The target, a DUF2187 domain-containing protein from Enterococcus (possibly a single domain of it): MKKEIILGQKYEVKPERFHRNMVGTAEKITNGGIIFRVESCELCDRETADAHNREITADYADVKQMVGETYFFS

The starting antibody Fv: VH: QITLKESGPTLVKPTQTLTLTCTFSGFSLSENFVGVSWIRQPPGKALEWLALIFSADFKRNNPSLKSRLTVTKDTSKNQVVLTMTNMDPVDTATYYCARFDQETQTLYWGQGTLVTVSS VL: DIQMTQSPSSLSTSVGDRVTITCRASQGINNDVAWYQQKPGKAPKLLIYEASKLQSGVASRFSGSGSGTDFTFTISSLQPEDVATYFCQQAKGGKITFGQGTKLEIK

Co-folded model of the target and the binder:
């Protein structure tokens, strides 16, 4: 069952292409997953994020939880 | 068949509060990826987005009107209510409610109701 | 906030002519643009979504293109029933803005 995603809300997400979790803003809901704008990610994933213009598609299963404005990785 | 209908007063005096009800059928706010939006259009002028409420209790309001707007929902009645305080003649417009599809990011509009603000 | 700048504001042309209307977004919005037709005294009707996809039941003379910030709406051969005002719309982050509209008339 698909998890309801709200446009403009921030989520903790583990995209397949990333080594660690990231925080992203839900930009678009598609049949193939959710397109997130990368707000913050760990250093090991920054090059990957930049290579995708800081937009990453994740499956619904990769979305962990909704997060607040101050949540981020350092 | 999706339908939406706006109801409420058609004449309001300056400083009064406007309350409009959107009653809809053919969908429910219990469905995923759906919302209801309020939009207005002054006579002969551009459309202005007012608010959007989602199936969960999440809302988005036009920041230029932020403190004047309240949007609530009653999912069991298929209703969404807009309240707008301190009405002024410049608020004279046709007010629409519309179904918002989060997946396509599109609107399906009600017929609209003209609200005139005058002494 | 994302501004949608639409041009021209009005257009007068002949039946059978090709009509082109443009919208520019102040920030990238991928392909998430919708186009609406609004006839006098009526609510807007969806024609095009996701920049280029034709809504069900809409005539094939209507089309759209573009991505990122620059978007185009086209009527390939204007018909008398196409007299209306046309709007673009975006909804990034659940915050909706519209173009100012293009009033289309027949000479």
């Amino acid at each position: 069952m698909k998890k309801e995603i709200i446009l403009g809300q921030k989520y903790e997400v583990k995209p397949e292409r990333f080594h660690r979790n990231m925080v992203g803003t839900a930009e678009k809901i598609t049949n193939g997953g959710i397109i997130f704008r990368v707000e913050s990610c760990e250093l090991c994933d920054r090059e990957t994020a930049d290579a995708h213009n800081r937009e990453i598609t994740a499956d619904y299963a990769d979305v962990k939880q909704m997060v607040g404005e101050t949540y981020f990785f350092s | 068949q999706i339908t939406l209908k706006e109801s409420g007063p058609t004449l309001v005096k300056p400083t009064q509060t406007l309350t409009l009800t959107c009653t809809f059928s053919g969908f429910s706010l219990s469905e995923n990826f759906v919302g209801v939006s309020w939009i207005r259009q002054p006579p002969g002028k551009a459309l202005e987005w007012l608010a959007l409420i989602f199936s969960a209790d999440f809302k988005r309001n036009n920041p230029s009107l932020k403190s004047r707007l309240t949007v609530t929902k009653d999912t069991s009645k298929n209703q969404v209510v807009l309240t707008m305080t301190n009405m002024d003649p410049v608020d004279t417009a046709t007010y629409y409610c519309a179904r918002f599809d989060q997946e396509t990011q599109t609107l399906y509009w009600g017929q609209g109701t003209l609200v005139t603000v005058s002494s | 906030d994302i501004q949608m700048t639409q041009s021209p504001s009005s257009l007068s042309t002949s039946v059978g002519d090709r009509v082109t209307i443009t919208c520019r977004a102040s920030q990238g919005i991928n392909n998430d643009v919708a186009w609406y037709q609004q006839k006098p005294g009526k609510a807007p009707k969806l024609l095009i979504y996701e920049a280029s996809k034709l809504q069900s039941g809409v005539a094939s003379r209507f089309s759209g293109s573009g991505s990122g910030t620059d978007f185009t709406f086209t009527i390939s051969s204007l018909q008398p029933e196409d007299v209306a005002t046309y709007f673009c719309q975006q909804a990034k982050g659940g915050k909706i803005t519209f173009g100012q509209g293009t009033k289309l008339e027949i000479k």

The site centers on the target's K2–L7 loop and strand residues G8, Q9 and T25–I29, with Y60 contributed by a helix. It mixes hydrophobic I6, L7 and I29 with charged E4, E27 and K28. Initially, the heavy chain covers the loop and I29, while light-chain D32 and K92 form salt bridges with target K28 and E27, respectively. Numbering is sequential along each chain. All structures and binding effects here are predicted, and none has been measured. Each step edits the incumbent, the best design so far.

Step 1, heavy-chain E31Y+F58N, brings a large predicted loss. E31 only grazes target E4, whereas F58 rests against target I6, Q9 and M66. Losing that aromatic surface is a plausible cause, but the variant cannot be placed reliably and neither edit is tested alone.

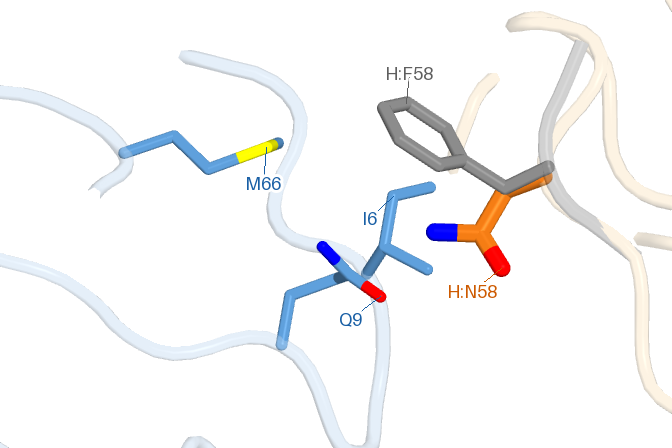
Heavy-chain F58N laid onto the earlier design's pose, with the old side chain gray, the new one orange and target I6, Q9 and M66 blue. These views use one predicted model apiece and draw its polar contacts as dashes; some don't hold up in repeat predictions, and the text doesn't count them.

In step 2, heavy-chain E103I + light-chain G93L, the modelled interaction gets stronger, and both edits are kept. Isoleucine retains glutamate's contact with target I29 without bringing a charge near it. Leucine lies against target G8 and E27, where glycine only brushed L7 and G8. Heavy-chain Q102 gains a hydrogen bond to the target I5 backbone, while target E27 loses its backbone bond to heavy-chain Q105 and its packing with light-chain K92. Either edit could account for the gain.

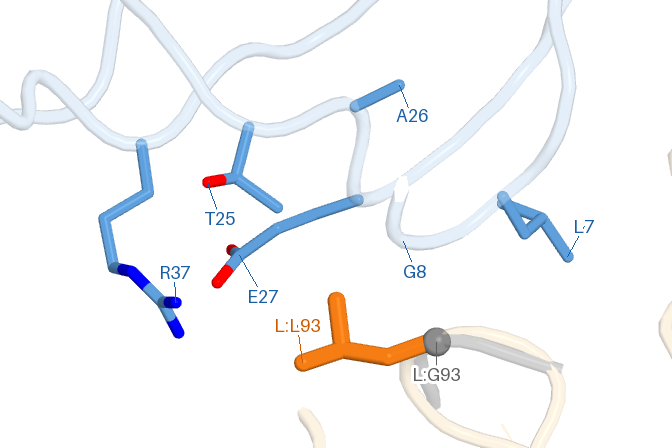
Light-chain G93L with target L7, G8, T25, A26, E27 and R37.

Step 3, heavy-chain F54Y+A56H + light-chain N31Y, is predicted to bind far worse. Heavy-chain F54 sits on target I6, heavy-chain A56 skims E4 and I6, and light-chain N31 hardly reaches K28. All three replacements are larger, so crowding is possible, but there is no dependable bound structure to confirm it.

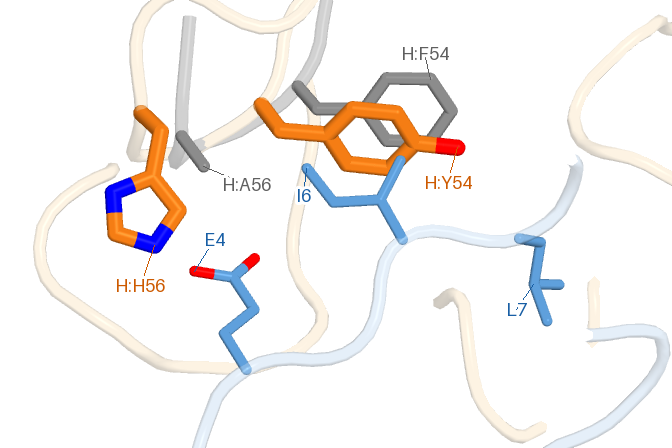
Heavy-chain F54Y+A56H with target E4, I6 and L7.

With step 4, heavy-chain F33N, computed binding goes down. In the incumbent, the phenyl ring lies against target I29 and Y60; asparagine makes only glancing contact with these and with E4 and I5. In this setting, the smaller side chain appears to give up packing without compensation.

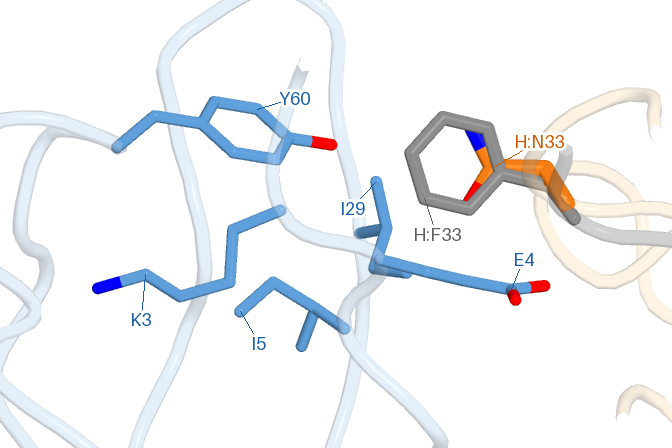
Heavy-chain F33N with target K3, E4, I5, I29 and Y60.

Step 5, heavy-chain Q102L, underperforms badly in silico. Glutamine hydrogen-bonds to the target backbone at I5 and L7 while packing against L7 and I29. The variant's placement is uncertain, but leucine's side chain cannot form such bonds, which suggests that the amide matters even among hydrophobic neighbors.

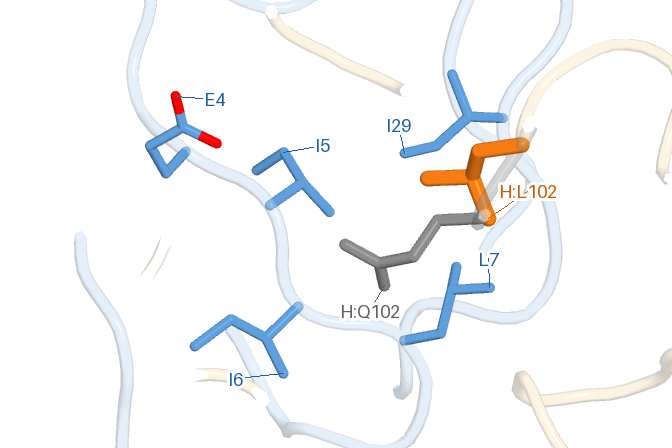
Heavy-chain Q102L with target E4, I5, I6, L7 and I29.

Step 6, light-chain N31Q, leaves computed binding about level and is not kept. Asparagine only brushes target K28, and the longer glutamine finds no lasting partner, as fits a peripheral position.

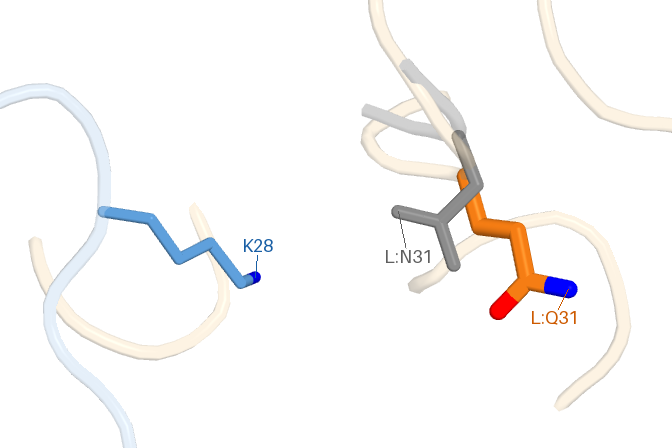
Light-chain N31Q with target K28.

Step 7, heavy-chain N32I+F33N+S55K, gives a predicted gain and becomes the incumbent. I32 extends its predecessor's packing on target E4 to include K2. N33 keeps contact with target I29 and hydrogen-bonds to Y60. K55 lies along target E4 and bonds to it through the backbone, replacing serine's hydrogen bond, and heavy-chain A56 adds a backbone bond to E4. Heavy-chain F58 and F100 lose their packing on target M66 and L7, respectively. Since F33N alone was unfavorable, its new neighbors may either reposition it or outweigh its cost.

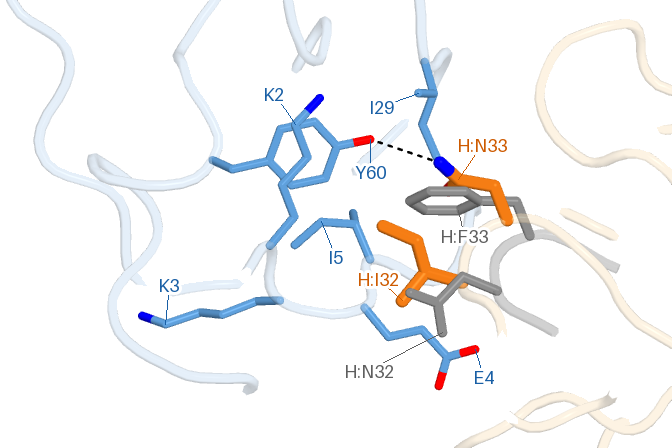
Heavy-chain N32I+F33N with target K2, K3, E4, I5, I29 and Y60.

In step 8, heavy-chain Q105L, computed binding goes up, and the edit is carried forward. Glutamine by now only skims target L7 and E27, and leucine only skims L7. The contacts do not explain the gain, though removing a polar group with no partner on the target may help.

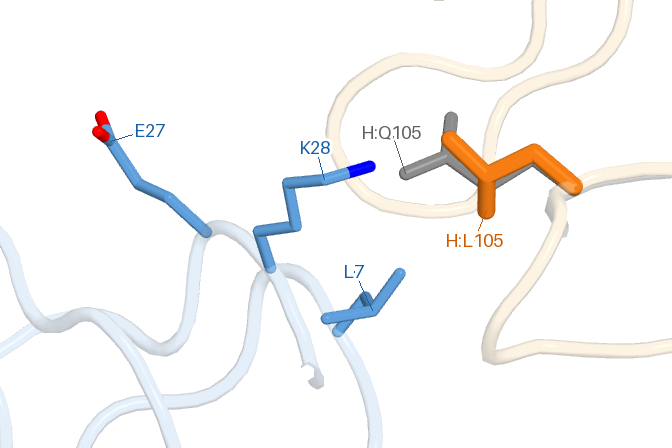
Heavy-chain Q105L with target L7, E27 and K28.

Step 9, heavy-chain I103L, makes little predicted difference, so isoleucine stays. Both isomers rest on target I29, which seems indifferent to where the side chain branches.

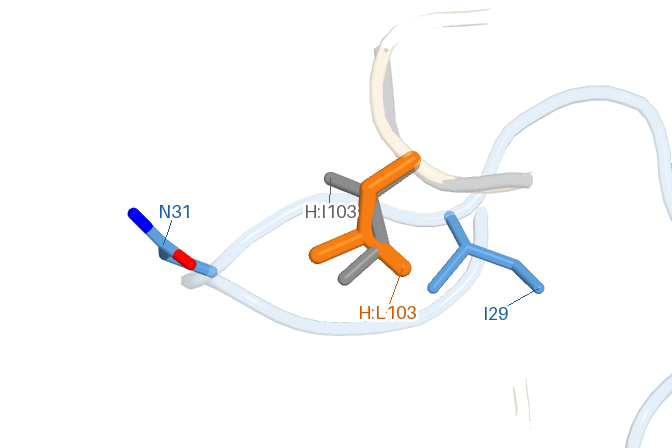
Heavy-chain I103L with target I29 and N31.

At step 10, heavy-chain E31Y+I103T + light-chain D32S, the modelled interaction gets weaker. Tyrosine, like glutamate, scarcely meets target E4. Threonine still contacts target I29 but offers less hydrocarbon than isoleucine, and serine forfeits aspartate's salt bridge to target K28. The latter two changes are plausible costs, although their shares cannot be separated.

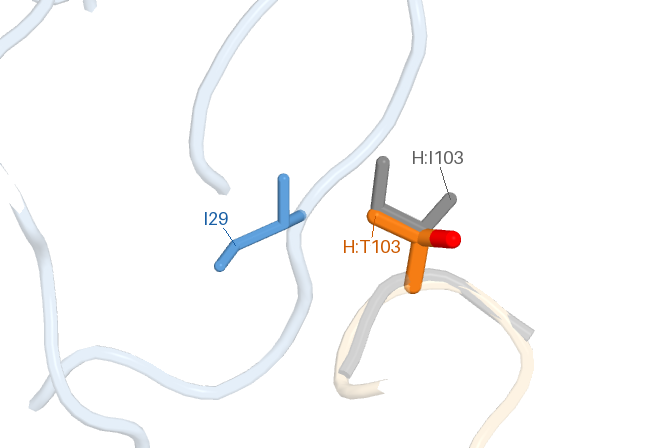
Heavy-chain I103T with target I29.

Step 11, heavy-chain F54Y+L105P, is predicted to bind worse. Tyrosine preserves the ring's contact with target I6, while proline gives up leucine's faint touch on L7. Elsewhere, heavy-chain N33 and Q102 lose their packing on target I29, and N33 its bond to Y60. Proline may distort its loop, but F54Y also figured in the loss at step 3 and remains suspect.

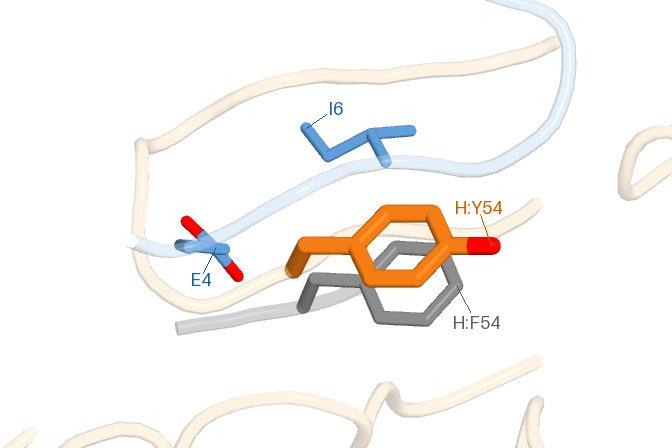
Heavy-chain F54Y with target E4 and I6.

Step 12, heavy-chain N33F+K55S + light-chain G94A, underperforms in silico. The restored phenylalanine spreads over target E4, I5, I29 and Y60 but lacks asparagine's hydrogen bond. Serine bonds to target E4 without lysine's packing, and alanine, like glycine, just grazes L7. Heavy-chain N33 and K55 may therefore work well together beside I32, though the light-chain edit could also contribute to the loss.

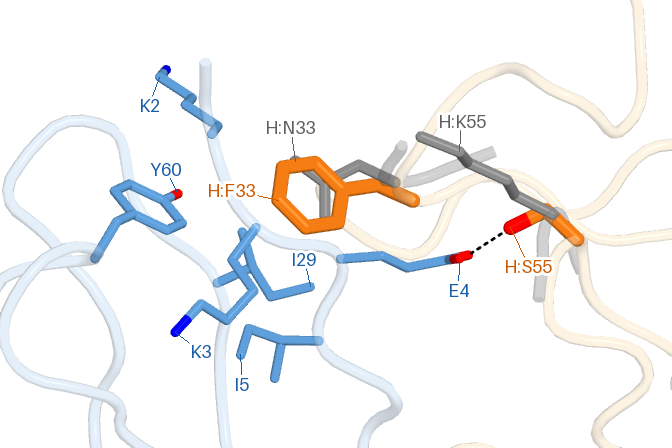
Heavy-chain N33F+K55S with target K2, K3, E4, I5, I29 and Y60.

After step 13, heavy-chain R60I, predicted binding is essentially unchanged, and the incumbent stands. Arginine's hydrogen bond to the target L7 backbone gives way to faint contact with I6 and L7, while heavy-chain F58 regains its packing on target M66. The bond may be dispensable, or the recovered packing may offset it.

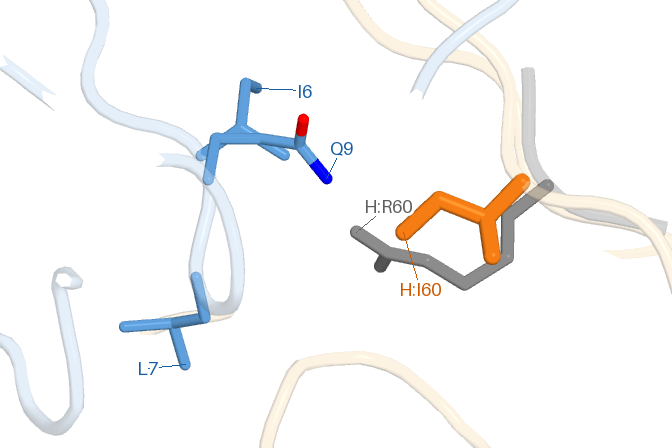
Heavy-chain R60I with target I6, L7 and Q9.

Step 14, light-chain G94L, yields a predicted loss. Leucine packs against target L7, which glycine hardly reached, but heavy-chain R60 loses its bond to the L7 backbone and heavy-chain N33 its packing on target I29. The added bulk seems to make one contact by disturbing others.

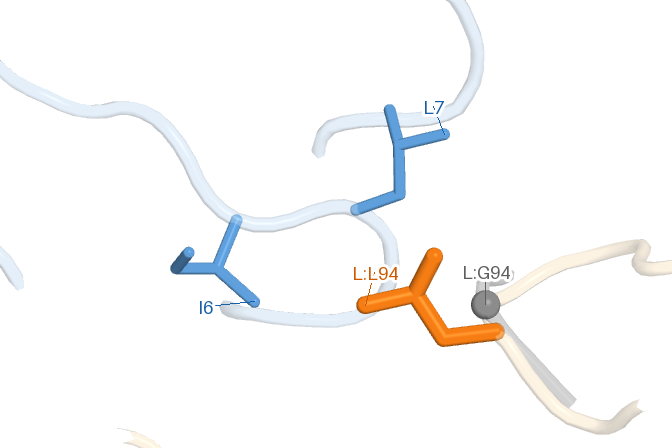
Light-chain G94L with target I6 and L7.

In step 15, heavy-chain R60E + light-chain G94T, computed binding goes down. Glutamate bonds to target Q9 in place of arginine's bond to the L7 backbone. Threonine, unlike glycine, both bonds to that backbone and packs against L7, and light-chain D32 adds packing on target K28. Yet heavy-chain N33 again loses its hold on target I29, suggesting a similar disturbance, although the charge reversal may also matter.

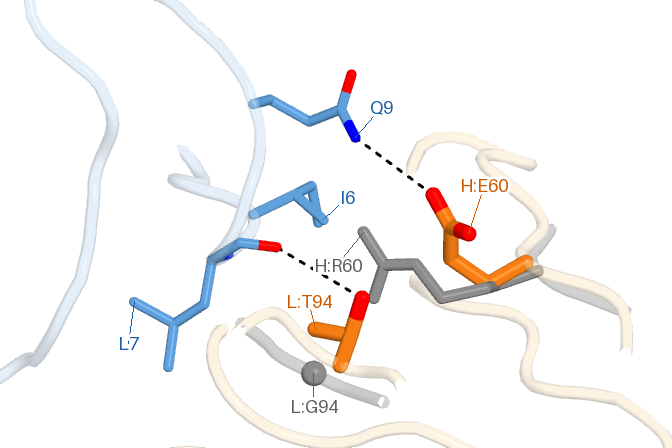
Heavy-chain R60E + light-chain G94T with target I6, L7 and Q9.

The best design is the one from step 8, carrying heavy-chain N32I+F33N+S55K+E103I+Q105L and light-chain G93L. It is predicted to bind far better than the start, with a confidently modelled interface.

Its sequence: VH: QITLKESGPTLVKPTQTLTLTCTFSGFSLSEINVGVSWIRQPPGKALEWLALIFKADFKRNNPSLKSRLTVTKDTSKNQVVLTMTNMDPVDTATYYCARFDQITLTLYWGQGTLVTVSS VL: DIQMTQSPSSLSTSVGDRVTITCRASQGINNDVAWYQQKPGKAPKLLIYEASKLQSGVASRFSGSGSGTDFTFTISSLQPEDVATYFCQQAKLGKITFGQGTKLEIK

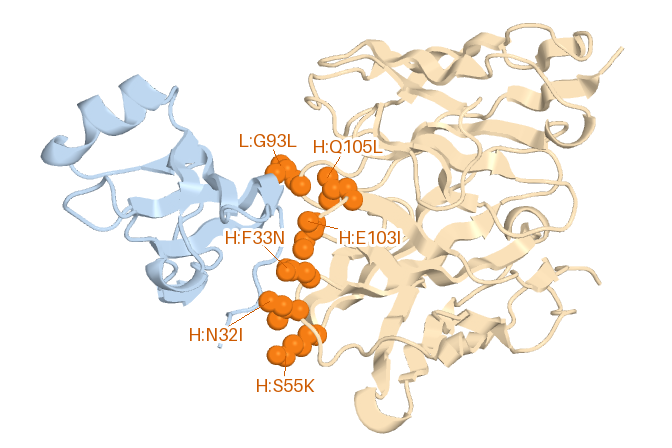
The final complex, with the target pale blue, the binder pale orange and side chains that differ from the start as orange spheres.

Against this target, the predictions favor a binder that hydrogen-bonds to the loop's backbone while covering I6, L7 and I29. Heavy-chain Q102 does both jobs and has the clearest individual support. Around it, the favored heavy chain has phenylalanines at 54 and 58 over target I6, isoleucine or leucine at 103 against I29, and leucine at 105. Heavy-chain I32, N33 and K55 are favored as a set, engaging target K2, E4, I29 and Y60. In the light chain, the best model places aspartate at 32 opposite target K28 and leucine at 93 over G8 and E27, though neither is tested alone. Light-chain 31 tolerates glutamine, and heavy-chain 60 isoleucine.

The predictions argue against trading the heavy-chain Q102 amide for leucine, introducing heavy-chain N33 on its own, or enlarging light-chain G94, even when that adds contacts. With less certainty, because they appear only in combinations, they also disfavor heavy-chain F54Y, F58N and L105P and removal of the salt bridge to target K28.